# Editing a minibinder against a RES family NAD+ phosphorylase

The target is a RES family NAD+ phosphorylase from Chitinibacteraceae.

Target sequence: MQVWRLARAAYATDLSGYGAALFGGRWNHRDVPAVYTATSRALAVLEVLAHLPEPGLMPDDYQLISIDLPDDPALFHTLAPPTGWDAVPAGDTSRDAGTGWLKQSGQLGLYLPSVIVPLDRNMLLNPAHPLLRDGTIQAVIEGPFDFDGRVLNLLA

Starting binder: MLSKERERELDELIQKMLDFFVKHGVPYDPDADDFDQMAASLSDEEYEEALKYYEAAMEILAGA

In silico complex, binder last:
Amino acid sequence: MQVWRLARAAYATDLSGYGAALFGGRWNHRDVPAVYTATSRALAVLEVLAHLPEPGLMPDDYQLISIDLPDDPALFHTLAPPTGWDAVPAGDTSRDAGTGWLKQSGQLGLYLPSVIVPLDRNMLLNPAHPLLRDGTIQAVIEGPFDFDGRVLNLLA
Amino acid sequence: MLSKERERELDELIQKMLDFFVKHGVPYDPDADDFDQMAASLSDEEYEEALKYYEAAMEILAGA
């Protein structure tokens, strides 16, 4: 099965999770590496669009990244979302849940709800999992990604 | 698994990075999930400078 990221060129294929460890994210506390992915390319694009500046200031070096994952269902879990997981800004309930899974489960991927498209799913990858650490799972650049000008006009 | 000393070093580095963002008028985004989302408003030159903080932080995290 595949998951996707939209990432800037400098570290586009980096699966260390250090980018998320710096500040923490919705599902990880600071100092805890995690890789945020989406279960579709469109969702990966929308997750980035939610954080973009005004169109005139947008980065032009985004890459669309695919990650092929094993189909073994034992490697994955679907989170039962805790109350308050969808808070804006994110709170500790979602950070505690994701961090608990990252540290304790021994699994590869966690299916998560999306705040952007609530019935769609994101996936958190655990960089500490052996398959990520040993390079069995690798990020693949599908190509440079340019946002459609009509989509950008909706943000203006 | 950072020691308390390494956690302190990382905290200081993160604070320098946040001060850099403020200096360049980039608002802290509490909903950003990673460095790229946090740094999205930086110019190319500012982004290259911010990558130096990112690399230093990765060295601390990789030593954990």
């Amino acid at each position: 099965m595949q998951v996707w990221r939209l990432a800037r060129a400098a570290y586009a294929t980096d699966l260390s999770g250090y980018g998320a460890a710096l500040f923490g994210g919705r599902w990880n506390h600071r100092d805890v590496p995690a890789v945020y992915t989406a279960t579709s390319r469109a969702l990966a694009v929308l997750e980035v669009l939610a954080h973009l500046p005004e169109p005139g200031l947008m980065p032009d070096d985004y890459q669309l990244i695919s990650i092929d994952l094993p189909d073994d269902p034992a490697l994955f879990h679907t989170l039962a979302p805790p109350t308050g997981w969808d808070a804006v800004p994110a709170g500790d309930t979602s950070r505690d849940a994701g961090t608990g899974w990252l540290k304790q489960s021994g699994q590869l991927g966690l299916y998560l709800p999306s705040v952007i498209v609530p019935l769609d799913r994101n996936m958190l990858l655990n960089p500490a999992h052996p398959l990520l650490r040993d390079g069995t799972i690798q990020a693949v650049i599908e190509g440079p990604f340019d946002f459609d000008g009509r989509v950008l006009n909706l943000l203006a | 698994m950072l020691s308390k000393e390494r956690e302190r070093e990382l905290d200081e580095l993160i604070q320098k990075m946040l001060d850099f963002f403020v200096k360049h008028g980039v608002p802290y985004d509490p909903d950003a999930d990673d460095f790229d989302q946090m740094a999205a408003s930086l110019s190319d030159e500012e982004y290259e400078e911010a990558l130096k903080y990112y690399e230093a932080a990765m060295e601390i995290l990789a030593g954990a």

Every structure and binding effect described here is computed, not measured.

## E7→W/I14→L/Q37→E

The starting binder is our working design. Its E7 has no stable partner, I14 rests against target L22, F23 and R30, and Q37 hydrogen-bonds to target H51. How do these edits fare?

Prediction: The variant is computed to be strongly unfavorable. No reliable complex emerges, so the cause is uncertain, though glutamate lacks glutamine's hydrogen-bond donor.

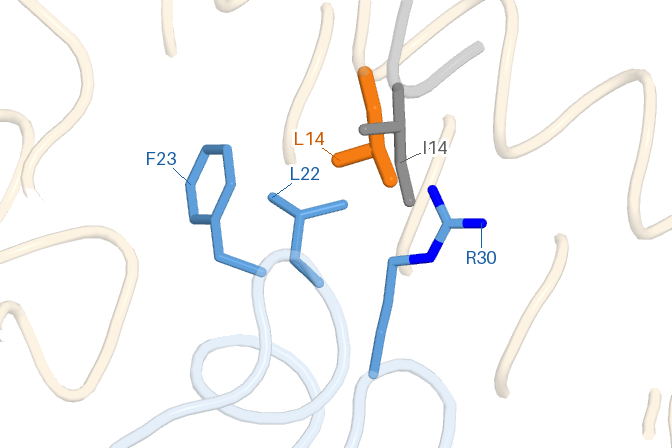
Binder I14→L beside target L22, F23 and R30, with the old side chain gray, the new one orange and target residues blue. In every panel, a dashed line is a polar contact in that particular model; the text follows the consensus of the predictions, so the two can differ.

## L10→Y/P30→K/L61→Y

Binder L10 grazes target D31, P30 meets target P89, and L61 lies against target Y18. What do two tyrosines and a lysine do?

Prediction: They are predicted to be tolerated, with little change, and are not kept. Y61 still meets target Y18, while Y10 and K30 only brush the target. Binder D44 gains a salt bridge to target R8, perhaps offsetting contacts lost by binder D33 and D34.

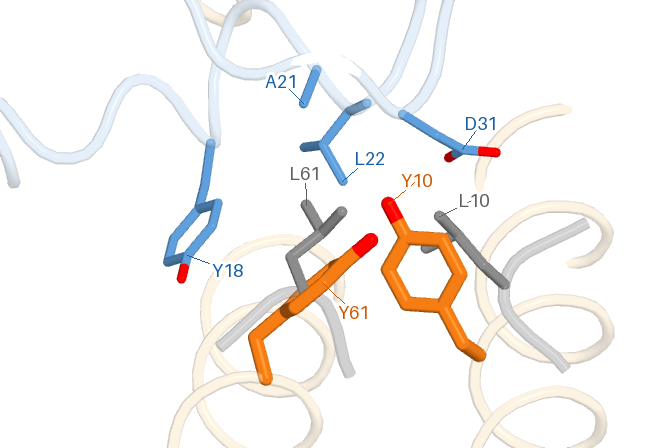
Binder L61→Y and L10→Y with target Y18, A21, L22 and D31.

## A32→T/F35→V/Y54→W

Binder A32 skims target G24, G25 and H51. F35 forms a backbone hydrogen bond with target G19 and touches L22, while Y54 covers target Y11, G19 and L22. Does resizing them help?

Prediction: A large predicted loss follows, with no dependable pose. Valine may leave a gap, or tryptophan may crowd the site.

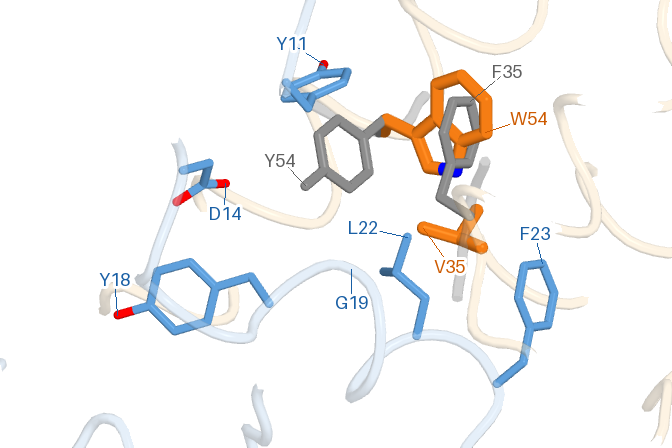
Binder Y54→W and F35→V near target Y11, G19, L22 and F23.

## D33→P/A39→G/Y47→L

Binder D33 hydrogen-bonds to the backbone of target R26 and touches G25 and Y36. A39 grazes target R8, and Y47 leans on it. What happens?

Prediction: The edits are predicted to be very damaging. The binder cannot be placed reliably. Proline cannot reproduce aspartate's side-chain bonding, and glycine may loosen the second helix.

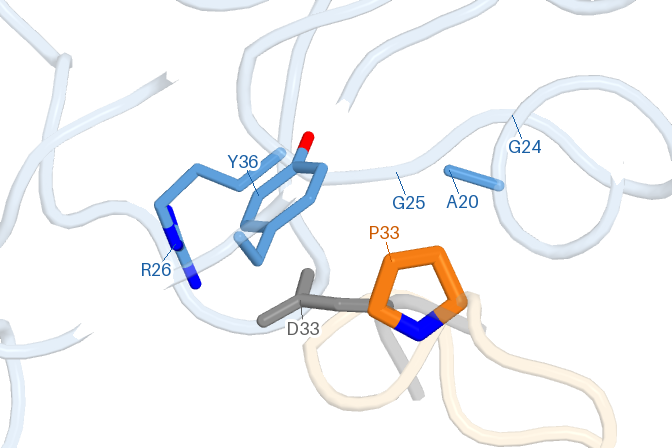
Binder D33→P near target G25, R26 and Y36.

## A32→R/D36→P/M38→F

Binder A32 lightly meets target G24, G25 and H51, D36 hydrogen-bonds to the backbone of target R8, and M38 touches target F23. Do the replacements fit?

Prediction: They are predicted to weaken binding sharply. No trustworthy pose results; proline may distort the second helix while the bulkier side chains crowd the interface.

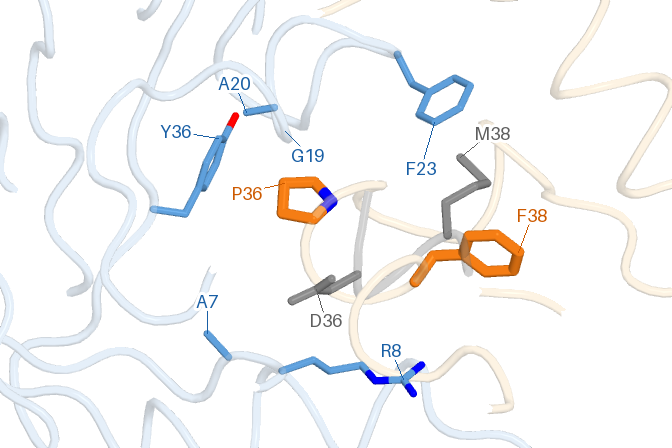
Binder D36→P and M38→F, overlaid on the earlier design's pose, near target R8 and F23.

## F35→G/M38→D/S41→D

Binder F35 and M38 contact target L22 and F23, respectively, and S41 brushes target P53. How do a glycine and two acids compare?

Prediction: This combination is predicted to be very harmful, leaving the pose unresolved. Stripping hydrophobic side chains from a greasy patch is a plausible cause.

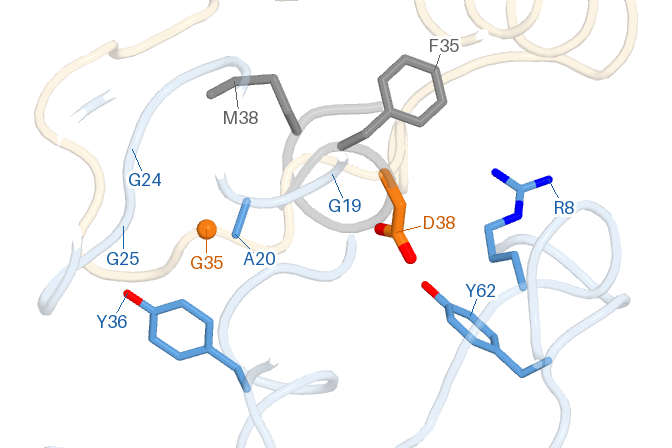
Binder F35→G and M38→D, overlaid on the earlier design's pose, near target G19, A20 and G24.

## I14→V/D34→V/E55→Y

Binder I14 touches target L22, F23 and R30, D34 forms a salt bridge with target R5, and E55 hydrogen-bonds to target Y11. What does less charge bring?

Prediction: The result is a large predicted loss. The model settles on no credible complex, possibly because valine cannot pair with target R5.

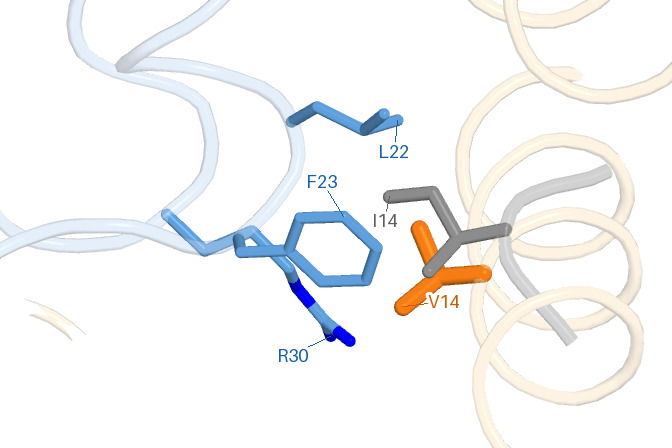
Binder I14→V beside target L22, F23 and R30.

## M17→F/Q37→H/A62→M

Binder M17 lies against target L22 and F23, Q37 bonds to target H51, and A62 touches target Y18. What comes of added bulk?

Prediction: It is computed to be highly unfavorable. Crowding is conceivable, but without a reliable pose the contacts offer no explanation.

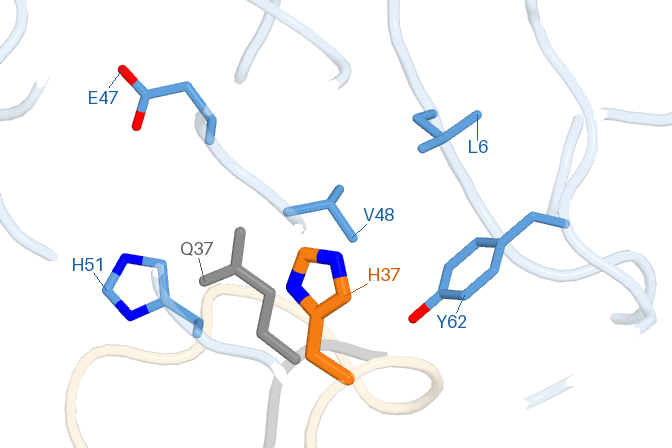
Binder Q37→H near target E47, V48 and H51.

## L10→G/D33→S/Y54→M

Binder L10 grazes target D31, D33 bonds to the backbone of target R26, and Y54 spans target Y11, G19 and L22. How do smaller residues do?

Prediction: They are predicted to weaken binding. G10 has no lasting contact, M54 retains target Y11 and L22, and S33 retains only target Y36. Losing the bond to target R26 may contribute.

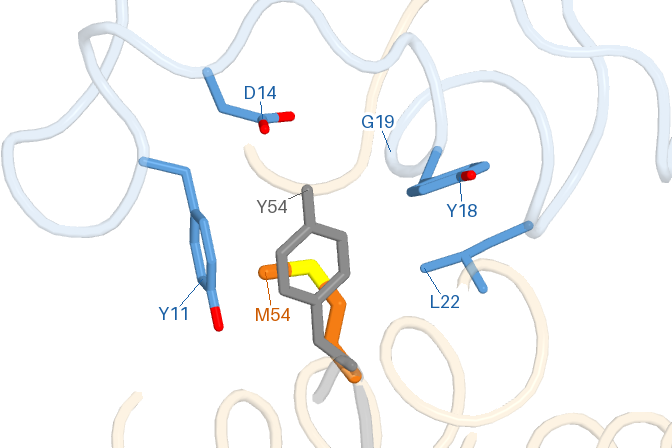
Binder Y54→M near target Y11, G19 and L22.

## D19→E/P30→K/E48→K

Binder D19 and E48 have no consistent target partners, and P30 rests on target P89. Does shifting the charge matter?

Prediction: Yes, it brings a predicted gain, and this variant becomes the working design. K30 still touches target P89, while E19 and K48 stay unengaged. Contacts do not explain the gain; helix stability or overall charge might.

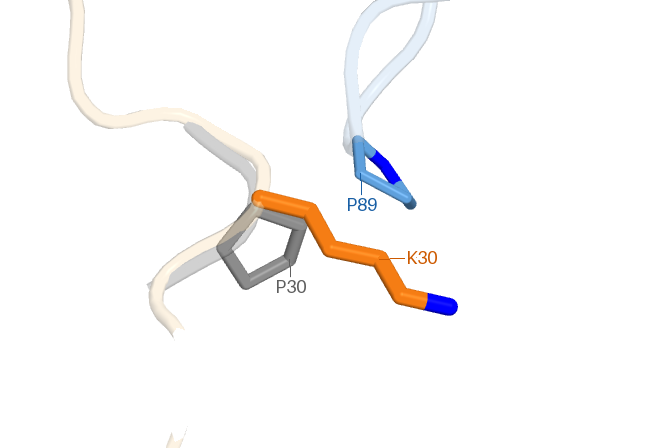
Binder P30→K beside target P89.

## D34→P/Q37→R/S41→H

Binder D34 pairs with target R5, Q37 bonds to target H51, and S41 now rests against target P53. What follows from replacing them?

Prediction: The variant is predicted to be severely damaging. Its placement is uncertain, but proline cannot keep the salt bridge, and arginine may be too long for position 37.

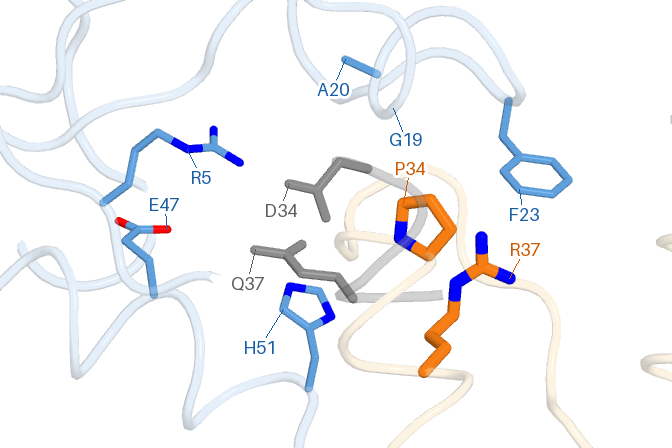
Binder D34→P and Q37→R, overlaid on the earlier design's pose, near target R5, E47 and H51.

## D31→S/D33→N/M58→N

Binder D31 forms a salt bridge with target R26 and a hydrogen bond to the backbone of A90. D33 bonds to target R26's backbone but sits near acidic E47. M58 touches target Y11 and Y18. Are neutral polar residues preferable?

Prediction: No, they give a large predicted loss. S31 makes a backbone hydrogen bond with target H51 instead, N33 keeps only target Y36, and N58 only target Y18. Releasing target R26 probably outweighs any relief of repulsion.

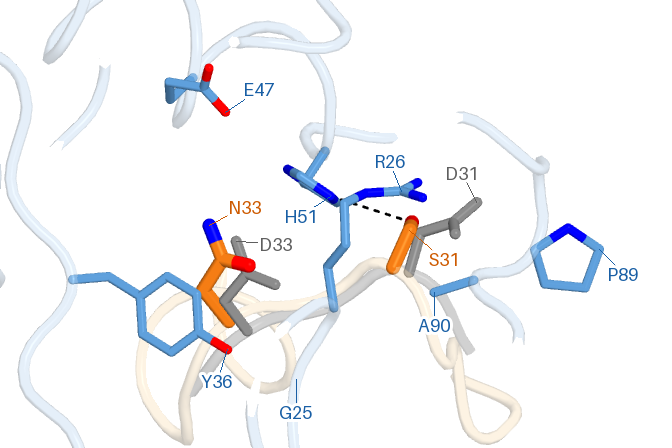
Binder D33→N and D31→S near target R26, Y36, H51 and A90.

## D34→E/E55→Q/L61→I

Binder D34 pairs with target R5 and nestles against G19 and A20. E55 bonds to target Y11, and L61 touches target Y18. How do conservative edits fare?

Prediction: They are computed to be unfavorable. I61 adds target L22, but Q55 loses the hydrogen bond, and E34 keeps only its salt bridge. Aspartate's shorter reach may matter as well as its charge.

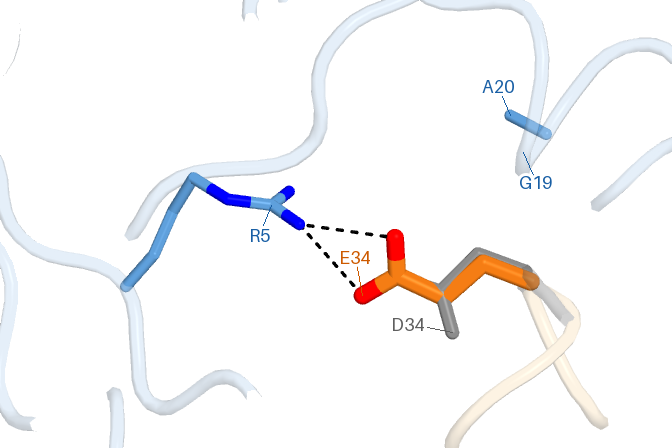
Binder D34→E with target R5, G19 and A20.

## E7→R/S41→H/Y54→A

Binder E7 lacks a partner, S41 touches target P53, and Y54 covers target Y11, G19 and L22. What is the net effect?

Prediction: The edits are predicted to strengthen binding greatly, making this the working design. R7 forms a salt bridge with target D31, despite nearby target R30. H41 hydrogen-bonds to the backbone of target H51. A54 only grazes target L22, while binder M58 and L61 gain target L22 and A21, respectively, and binder D44 pairs with target R8. Removing the ring may let the third helix settle closer, though no edit can be credited alone.

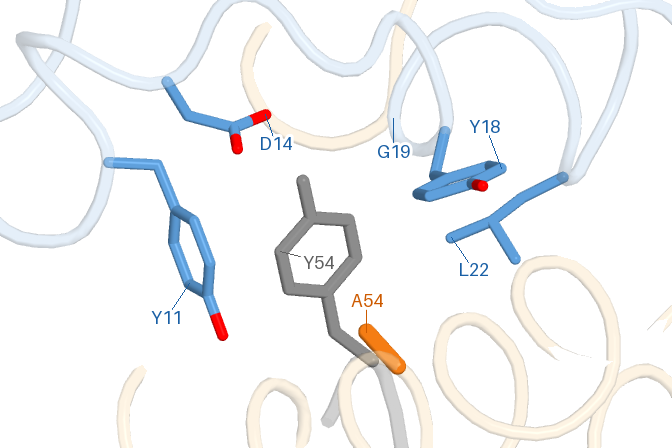
Binder Y54→A near target Y11, G19 and L22.

## L10→H/Y47→L/G63→S

Binder L10 brushes target D31, Y47 leans on target R8, and G63 has no regular partner. Do these peripheral edits matter?

Prediction: They are predicted to be very harmful. H10 and S63 change little locally, and L47 touches target R8 and Y11. Elsewhere, binder D11 loses its salt bridge to target R30 and binder D29 its bond to target H51, suggesting a costly shift in pose.

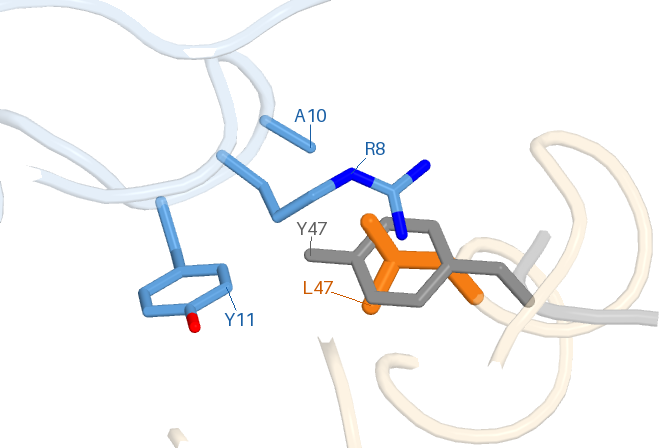
Binder Y47→L with target R8, A10 and Y11.

## L18→W/A39→S/A54→T

Binder L18 rests on target F23, while A39 and A54 graze target R8 and L22, respectively. What does enlarging them do?

Prediction: It produces a large predicted loss. S39 and T54 hydrogen-bond to target R8 and Y11, respectively, but W18 makes only faint contact with target F23. Binder D29 loses its bond to target H51, and binder D31 and D33 theirs to target R26, probably costing more than the new bonds repay.

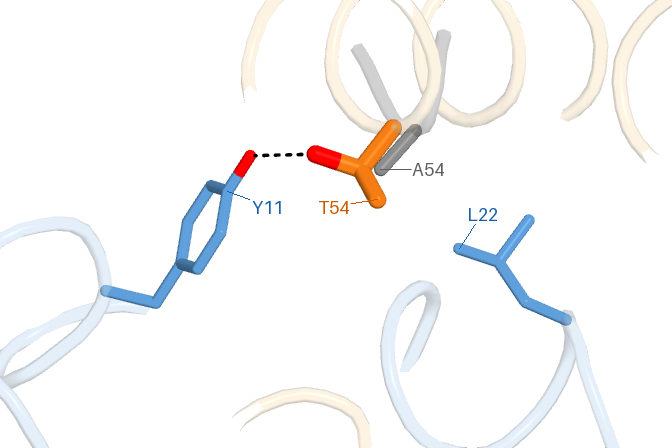
Binder A54→T beside target Y11 and L22.

## What the predictions favor

The best design carries E7→R/D19→E/P30→K/S41→H/E48→K/Y54→A and is predicted to bind far better than the start.

Final binder: MLSKERRRELDELIQKMLEFFVKHGVPYDKDADDFDQMAAHLSDEEYKEALKYAEAAMEILAGA

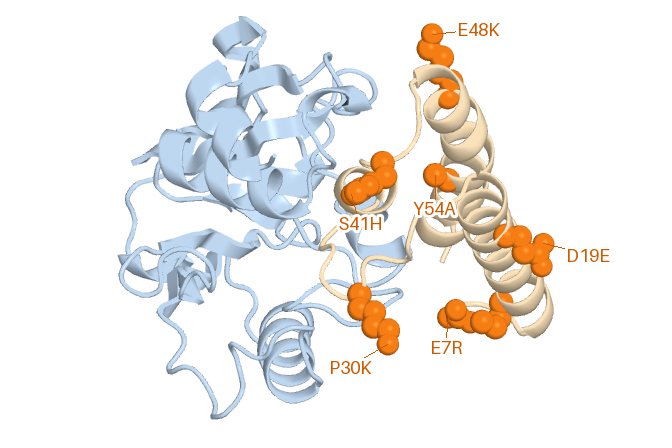
The final complex, with the target pale blue, the binder pale orange and side chains that differ from the start as orange spheres.

Because edits come in groups, preferences at single positions are inferences. The predictions favor a polar core: binder D31 and D33 holding target R26, D34 pairing with target R5, D36 bonding to target R8's backbone, and D29 and Q37 bonding to target H51. Every variant that edits binder positions 31 to 37 is a predicted loss.

Around that core, they favor hydrophobic binder side chains at 14, 17, 18, 35 and 38 against target L22 and F23, and at 51, 58, 61 and 62 along target Y11 and Y18. At the edges, binder D11, D44 and E55 engage target R30, R8 and Y11, respectively, and arginine at 7, histidine at 41 and alanine at 54 are favored as a set.

The predictions argue against putting prolines in the core, replacing its aspartates, or adding contacts at the expense of the bonds to target R26 and H51.